The target is a DUF507 family protein from Chloroflexota.

Target sequence: MPFYTVNLDPILEELDIPMIKSARIEVDRYIQEILGTIDADSETVWPLLHEKLQDPVWAEDFKKQLKAKWDARDWRKGLLS

Starting antibody Fv, with VH and VL each numbered sequentially: VH: QVQLQESGPGLVAPSQSLSITCTVSGFSVALSVVNWVRQPPGKGLEWLGMIYGFGKTAYNSALKSRLSISKDNSKSQVFLKMNSLHTDDTARYYCARSGDFSADYWGQGTTVTVSS VL: DIVLTQSPASLSASVGETVTITCRASGNVDDNLAWYQQKQGKSPQLLVYYADDLADGVPSRFSGSGSGTQYSLKINSLQPDDFGSYYCQHNLSGTVTFGGGTKLEIK

A model of the two together, with the target as the first chain:
Amino acid sequence: MPFYTVNLDPILEELDIPMIKSARIEVDRYIQEILGTIDADSETVWPLLHEKLQDPVWAEDFKKQLKAKWDARDWRKGLLS
Amino acid sequence: QVQLQESGPGLVAPSQSLSITCTVSGFSVALSVVNWVRQPPGKGLEWLGMIYGFGKTAYNSALKSRLSISKDNSKSQVFLKMNSLHTDDTARYYCARSGDFSADYWGQGTTVTVSS
Amino acid sequence: DIVLTQSPASLSASVGETVTITCRASGNVDDNLAWYQQKQGKSPQLLVYYADDLADGVPSRFSGSGSGTQYSLKINSLQPDDFGSYYCQHNLSGTVTFGGGTKLEIK
């Protein structure tokens, strides 16, 4: 479980991303894609993300990337159900 | 090991302000969400508010006008301030760290009695 | 705001019995629901998070279930140490709500 995503609730709300278990799992996957980590645990991912989010320019680009990845997910789920 | 400990004034007069300190060890307040929860004698749990690792706060809407939560990352401390106390604010006050979607570690709580 | 209604408000049961406590939400909470145990004079302790995930160290005789607006905590084979109060909790986007609690008394 990507327990660190509770720290991102203000961002998830801003981006209109549901704060439910399935969404948090996908958000962690997208965050790891953005950061370039591979199957990292929360104790690795969250400190790194937190540090990068201190840069406002990086943070705005991160939000755009996360929203884009989230919005693209619907076609995949629609094809499977 | 994760620990949280509340320290407060014990007895406070009505109309005055309450200040409680949560001192933590075993985790970083800069990286964590910390909650404040209270429990009046014989009653249930009432969430007061939280502070995110980034310092953003959220509050119980019914109490928001009287509450302020802040922290000092370097001292590993989180602070609760509540203004304009009433006798109804008599309760045990807890701080708790949020973990896997829920508060997984709680302090032992500190009792505050609001009485003249 | 989501309101959580717990039932029953109190119950008594014997050691070895199975009990179920319910939590009804005023709107869909999408499994963002936790259960806490509070023994007399102690701090609350997390039992279940995300509707049905057991917290570390919680005995498997505790289980959570439900979805949408209806959730339950089941305690199999009650032990003397299980008496106390139980609370459900919803948390979403900086908003946290507790149910009113259920007091479990062991006969």
């Amino acid at each position: 479980m990507p327990f660190y995503t509770v720290n991102l609730d203000p961002i998830l709300e801003e981006l209109d991303i549901p704060m439910i278990k399935s969404a948090r799992i996908e958000v962690d996957r997208y965050i790891q894609e953005i950061l370039g980590t591979i199957d990292a645990d929360s104790e690795t991912v969250w400190p790194l993300l937190h540090e990068k989010l201190q840069d406002p320019v990086w943070a705005e680009d991160f939000k755009k990337q996360l929203k884009a990845k989230w919005d693209a997910r619907d076609w995949r789920k629609g094809l499977l159900s | 090991q994760v620990q949280l400990q509340e320290s407060g004034p014990g007895l406070v007069a009505p109309s005055q302000s309450l200040s409680i300190t949560c001192t933590v060890s075993g985790f970083s307040v800069a990286l964590s969400v910390v909650n404040w929860v209270r429990q009046p004698p014989g009653k249930g749990l009432e969430w007061l508010g939280m502070i995110y690792g980034f310092g953003k706060t959220a509050y119980n809407s019914a109490l928001k006008s009287r509450l302020s939560i802040s922290k000092d990352n370097s001292k590993s401390q989180v602070f609760l301030k509540m203004n304009s106390l009433h006798t109804d604010d008599t309760a045990r006050y807890y701080c708790a760290r949020s973990g896997d979607f829920s508060a997984d570690y709680w302090g032992q709580g500190t009792t505050v009695t609001v009485s003249s | 705001d989501i309101v959580l209604t717990q039932s029953p408000a109190s119950l008594s049961a014997s050691v070895g019995e199975t009990v179920t406590i319910t939590c009804r939400a005023s709107g869909n909470v999408d499994d963002n629901l936790a259960w806490y145990q509070q023994k007399q004079g102690k701090s609350p302790q997390l039992l279940v998070y995300y509707a049905d995930d057991l917290a570390d160290g919680v005995p498997s005789r505790f289980s959570g279930s439900g979805s949408g607006t209806q959730y339950s905590l089941k305690i199999n084979s009650l032990q003397p140490d299980d008496f106390g109060s139980y609370y459900c909790q919803h948390n979403l986007s900086g908003t946290v709500t507790f149910g009113g609690g259920t007091k479990l008394e062991i006969k």

Every structure and binding outcome here is a computational prediction, not a measurement.

## Mutant 1: VH 101

VH Phe101→Pro, in CDR-H3, is predicted to be beneficial. The phenylalanine lies against target Met1 and Arg24, whereas proline sits against target Phe3. Proline also restricts the backbone, so it may hold the loop in a shape that suits the target's N-terminus. This mutant becomes the parent sequence.

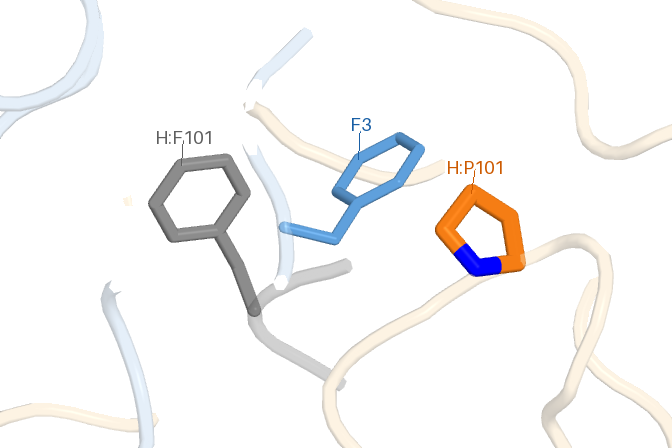
VH Phe101→Pro beside target Phe3, with the old binder laid onto the new pose, the old side chain gray, the new one orange and the target blue. Dashes in these pictures mark polar contacts in a single prediction; only those that persist from model to model count as bonds in the text.

## Mutant 2: VH 31 and 54, VL 50

Combining VH Leu31→Arg, VH Phe54→Val and VL Tyr50→Ala is predicted to be strongly deleterious. In the parent sequence, the two VH residues cover target Trp46, Pro47, His50 and Leu53, while VL Tyr50 meets target Met1, Lys21 and Arg24. The mutant cannot be placed reliably, so its contacts are unknown. Adding charge at a largely nonpolar patch while removing two rings is a plausible cause. The parent sequence stays.

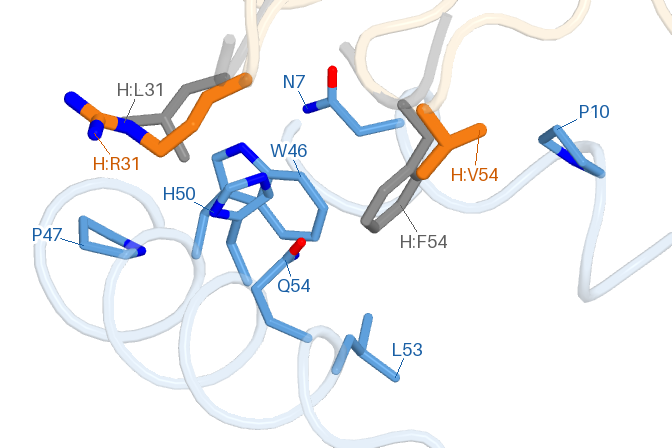
VH Leu31→Arg and Phe54→Val near target Trp46, Pro47, His50 and Leu53.

## Mutant 3: VL 50

VL Tyr50→Phe, in CDR-L2, is predicted to be strongly deleterious and is dropped. Tyrosine rests on target Met1 and Lys21 and hydrogen-bonds to Arg24. Phenylalanine contacts target Met1, Val6 and Arg24 but cannot make that bond. Elsewhere, VH Tyr52 leaves target Asp9, and VL Asp52 gains a salt bridge to target Lys21. Only a hydroxyl is removed, which suggests that this group helps position the ring.

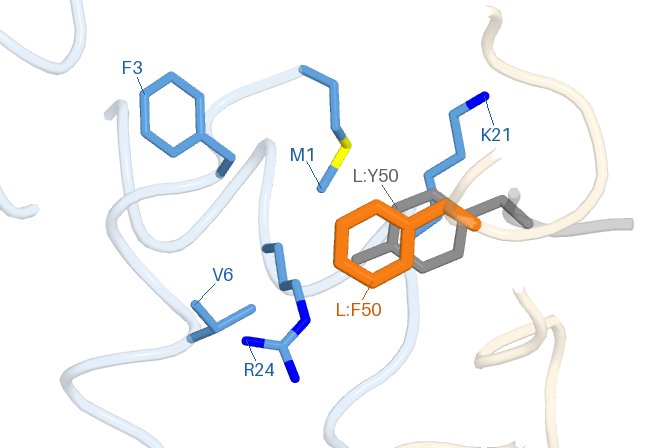
VL Tyr50→Phe among target Met1, Val6, Lys21 and Arg24.

## Mutant 4: VH 52, VL 30 and 92

The prediction for VH Tyr52→Ile with VL Asp30→Ile and VL Leu92→Asn is strongly deleterious. Beforehand, VH Tyr52 lies on target Asp9 and Pro10, VL Asp30 on target Ile20, and VL Leu92 on target Met19. No dependable model of the new complex emerges. Lost packing is possible, but no single edit can be blamed, and none is kept.

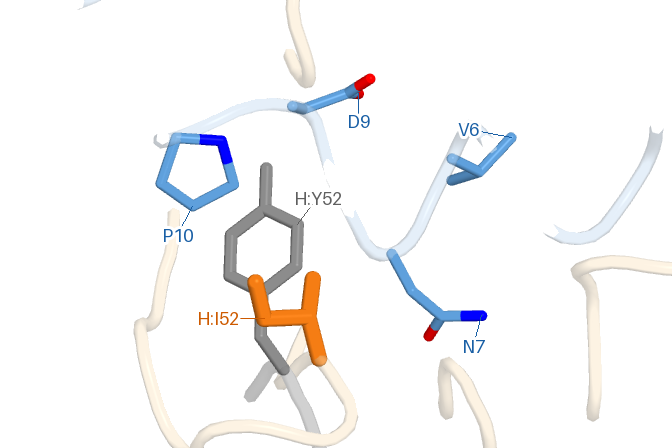
VH Tyr52→Ile beside target Asn7, Asp9 and Pro10.

## Mutant 5: VL 94

In CDR-L3, VL Gly94→Leu is predicted to be about neutral. Glycine makes no consistent contact, while leucine reaches target Asp9, Pro10, Glu13 and Met19. However, neighboring VL Ser93 loses its hydrogen bond to target Glu13 and its contact with Met19. The gain and loss may cancel, and the parent sequence keeps glycine.

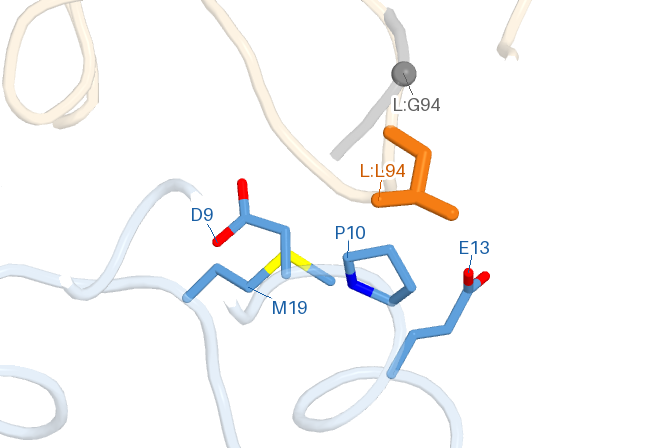
VL Gly94→Leu with target Asp9, Pro10, Glu13 and Met19.

## Mutant 6: VH 32 and 100, VL 93

Together, VH Ser32→Gly, VH Asp100→Thr and VL Ser93→Asp are predicted to be deleterious and are discarded. VH position 32 still grazes target Asn7, and VH position 100 still meets target Phe3. VL Asp93, though, loses the serine's hydrogen bond to target Glu13 and most of its contact with Met19. Repulsion between the two carboxylates is a reasonable guess, although this edit is not isolated.

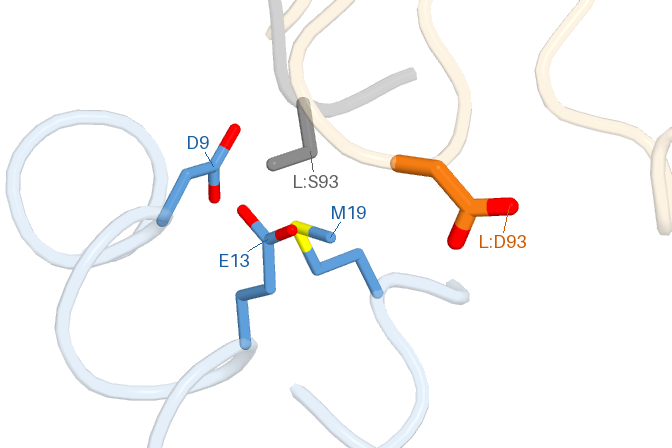
VL Ser93→Asp near target Asp9, Glu13 and Met19.

## Mutant 7: VH 54 and 100, VL 96

The set of VH Phe54→Leu, VH Asp100→Asn and VL Val96→Tyr is predicted to be beneficial. VH Leu54 retains target Trp46 and His50 but not Leu53. VH Asn100 stays against target Phe3 without the negative charge, and VL Tyr96 just reaches target Val6, where valine had no regular partner. VL Ser93 loses its hydrogen bond to target Glu13. These contacts do not readily explain the gain. All three edits enter the parent sequence.

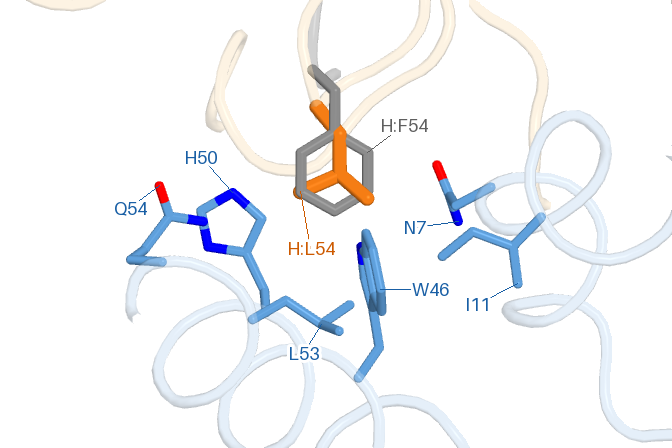
VH Phe54→Leu beside target Trp46, His50 and Leu53.

## Mutant 8: VH 30 and 54, VL 49

VH Ala30→Asp, VH Leu54→Val and the framework edit VL Tyr49→Pro are jointly predicted to be strongly deleterious. VH position 30 keeps its backbone hydrogen bond to target His50, and VL position 49 still contacts target Phe3. The shorter VH Val54 leaves target Trp46 and His50, and VH Leu31 and Tyr52 lose target Pro47 and Asn7, respectively. New polar contacts with target Asp9 and Glu13 apparently fail to compensate, and proline may also strain the framework. The parent sequence is unchanged.

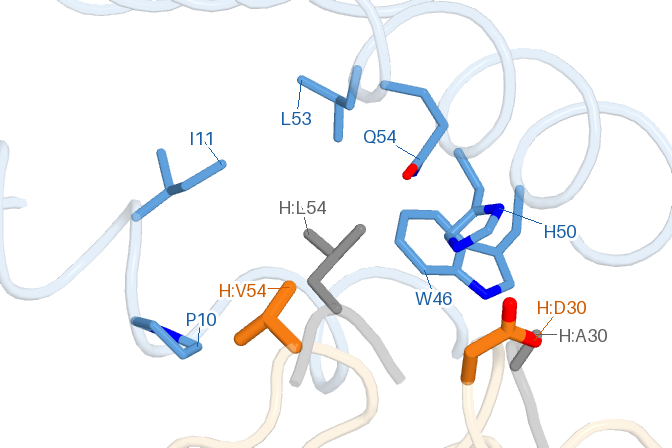
VH Leu54→Val and Ala30→Asp near target Pro10, Trp46 and His50.

## Mutant 9: VH 31 and 52, VL 32

For VH Leu31→Tyr, VH Tyr52→Ile and VL Asn32→Thr, the predicted effect is strongly deleterious. VH Tyr31 preserves the backbone hydrogen bond to target Trp46 but now packs only against His50. VH Ile52 keeps target Pro10 while losing Asn7 and Asp9. VL Thr32 trades a hydrogen bond to the target Met19 backbone for contact with Ile20. Thinner VH packing may outweigh the gains, which include a salt bridge from VH Lys56 to target Glu14. Nothing carries forward.

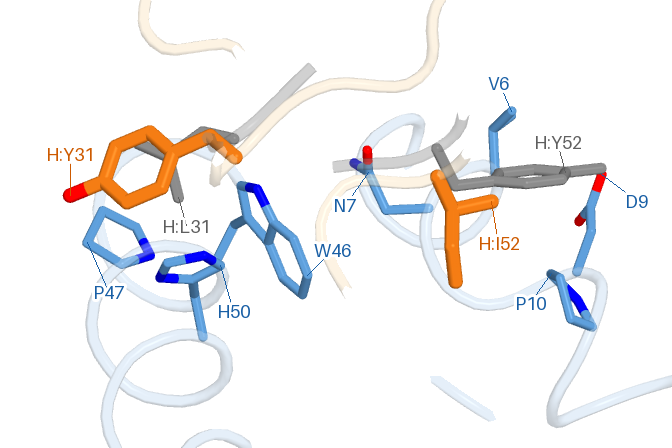
VH Leu31→Tyr and Tyr52→Ile with target Asn7, Pro10, Trp46 and His50.

## Mutant 10: VH 54 and 100, VL 92

A mutant carrying VH Leu54→Val, VH Asn100→Tyr and VL Leu92→Ala is predicted to be strongly deleterious and is set aside. Valine gives up target Trp46 and His50, tyrosine only brushes target Phe3, and alanine loses an already faint contact with target Met19. The binder shifts, and VH Leu31 and Pro101 lose target Pro47 and Phe3, respectively. With several sites loosening at once, the cause cannot be assigned.

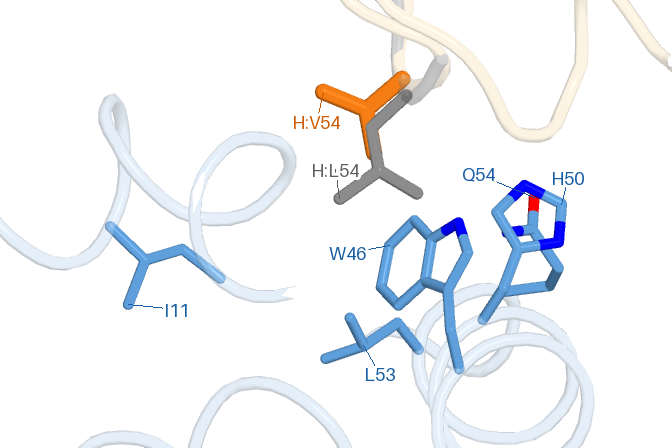
VH Leu54→Val near target Trp46, His50 and Leu53.

## Mutant 11: VH 54

The reversion VH Leu54→Phe is predicted to be strongly deleterious. Leucine contacts target Trp46 and His50, but the restored ring settles on target Pro10 instead of returning to its original patch. This isolates a preference for leucine over phenylalanine in the current background, perhaps because the other edits from mutant 7 alter the fit. Leucine stays.

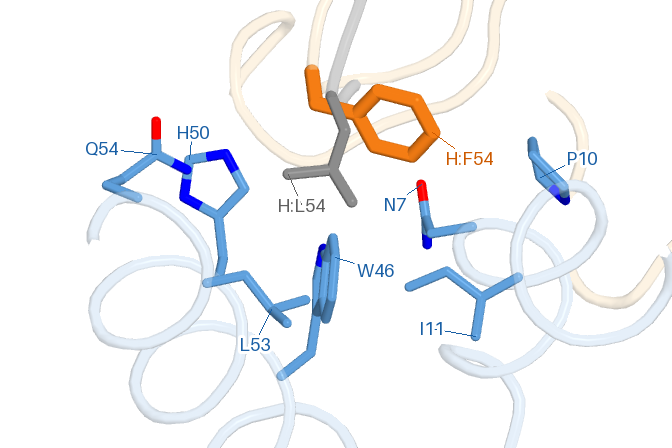
VH Leu54→Phe with target Pro10, Trp46 and His50.

## Mutant 12: VH 53 and 99, VL 94

Replacing three glycines through VH Gly53→Ala, VH Gly99→Arg and VL Gly94→Leu is predicted to be beneficial. The glycines make glancing contacts at most. Now VH Ala53 meets target Asn7, VH Arg99 lies against target Phe3 and forms a salt bridge with Glu43, and VL Leu94 covers target Asp9, Glu13 and Met19.

VH Asn100 also gains a backbone-to-backbone hydrogen bond with target Phe3, and VH Pro101 exchanges that residue for target Val6. Against this, VH Leu54 leaves target Trp46 and VL Asn32 loses its bond to target Met19. Since VL Leu94 alone is neutral in an earlier background, the VH edits or the combination probably matter. This becomes the parent sequence.

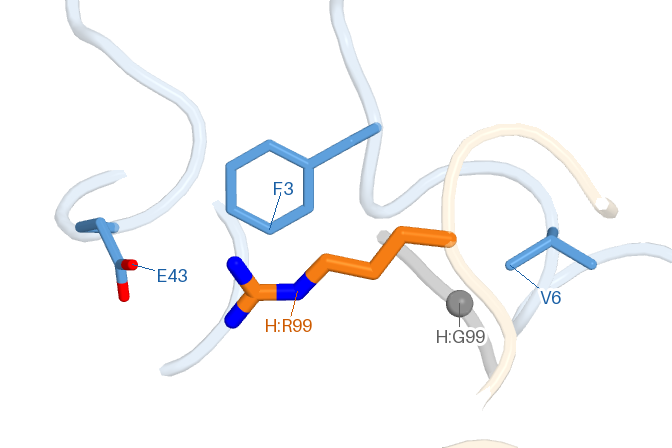
VH Gly99→Arg with target Phe3, Val6 and Glu43.

## Mutant 13: VH 33 and 99, VL 50

VH Val33→Tyr, VH Arg99→Asp and VL Tyr50→Asp are predicted to be deleterious as a group and are not retained. VH Tyr33 keeps target Val6 but loses Asn7. VH Asp99 forfeits target Phe3 and the Glu43 salt bridge, and VH Asn100 also lets go of target Phe3. VL Asp50 loses target Met1 and hardly reaches Lys21. The aspartates are probably too short, and the one in VH carries the same charge as target Glu43.

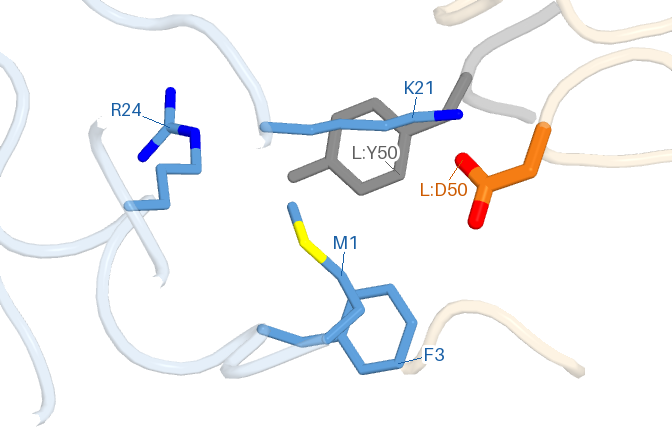
VL Tyr50→Asp near target Met1, Lys21 and Arg24.

## Mutant 14: VH 54

With VH Leu54→Ser, the prediction is roughly neutral. By now leucine only skims target His50, Leu53 and Gln54, so there may be little to lose. Serine has no stable contact, while VH Leu31 and Ala53 gain backbone hydrogen bonds to target Asn7, the latter in place of packing. The parent sequence keeps leucine.

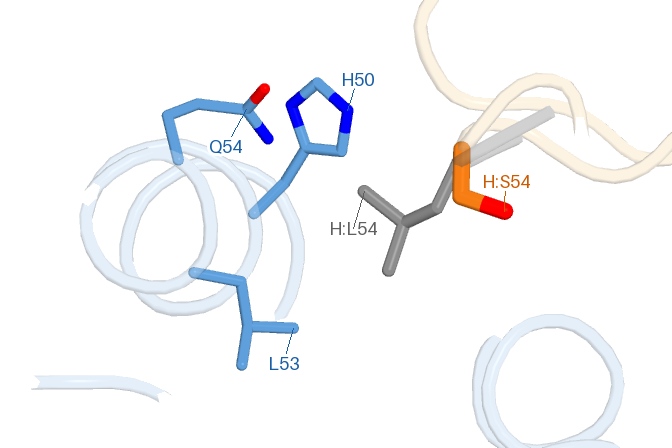
VH Leu54→Ser beside target His50, Leu53 and Gln54.

## Mutant 15: VL 96

VL Tyr96→Ile is predicted to be deleterious, so tyrosine remains. Its light contacts with target Val6 and Asp9 disappear, VH Tyr52 leaves target Asn7, and VH Asn100 loses its backbone bond to target Phe3. VL Asn32 and Tyr50 regain hydrogen bonds to target Met19 and Arg24, respectively. The ring at VL position 96 may act indirectly, by supporting nearby VH loops.

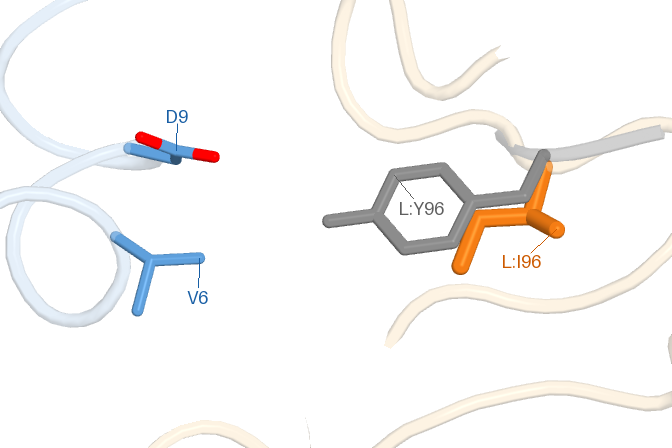
VL Tyr96→Ile near target Val6 and Asp9.

## What the predictions favor

Mutant 12 is the best design, predicted to be far better than the start and with a confidently modelled interface. It carries VH Ala53, Leu54, Arg99, Asn100 and Pro101, plus VL Leu94 and Tyr96.

Final sequence: VH: QVQLQESGPGLVAPSQSLSITCTVSGFSVALSVVNWVRQPPGKGLEWLGMIYALGKTAYNSALKSRLSISKDNSKSQVFLKMNSLHTDDTARYYCARSRNPSADYWGQGTTVTVSS VL: DIVLTQSPASLSASVGETVTITCRASGNVDDNLAWYQQKQGKSPQLLVYYADDLADGVPSRFSGSGSGTQYSLKINSLQPDDFGSYYCQHNLSLTYTFGGGTKLEIK

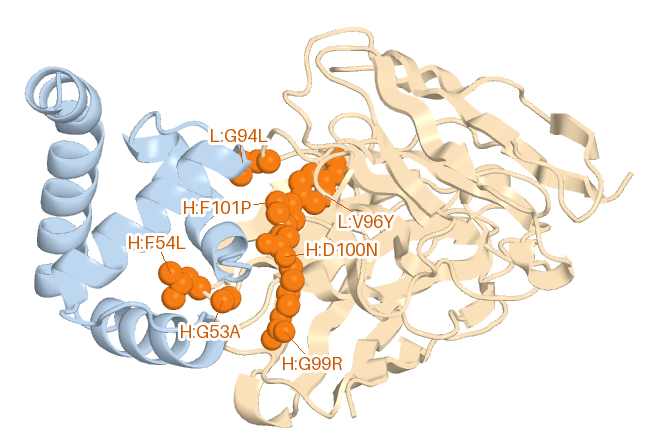
The final complex, with the target pale blue, the binder pale orange and side chains that differ from the start as orange spheres.

Around target Phe3, Val6 and Glu43, the predictions favor proline at VH 101 and, on evidence from combined edits, a long cationic residue at VH 99 beside a neutral amide at VH 100. The best design also keeps aliphatic VH Leu31 on target Trp46, Pro47 and His50, and aromatic VH Tyr52 on target Asn7, Asp9 and Pro10. Single edits support tyrosine at VL 50, facing target Met1 and Lys21, and at VL 96. Leucine at VL 94 adds packing with no demonstrated benefit alone. VH 54 depends on context, favoring leucine over phenylalanine while engaged but tolerating serine once peripheral.

The predictions argue against removing the VL Tyr50 hydroxyl or the VL Tyr96 ring. Less certainly, because these edits come only in groups, they disfavor replacing VH Leu31 or Tyr52, using valine at VH 54, and placing acidic side chains opposite target Glu13 or Glu43.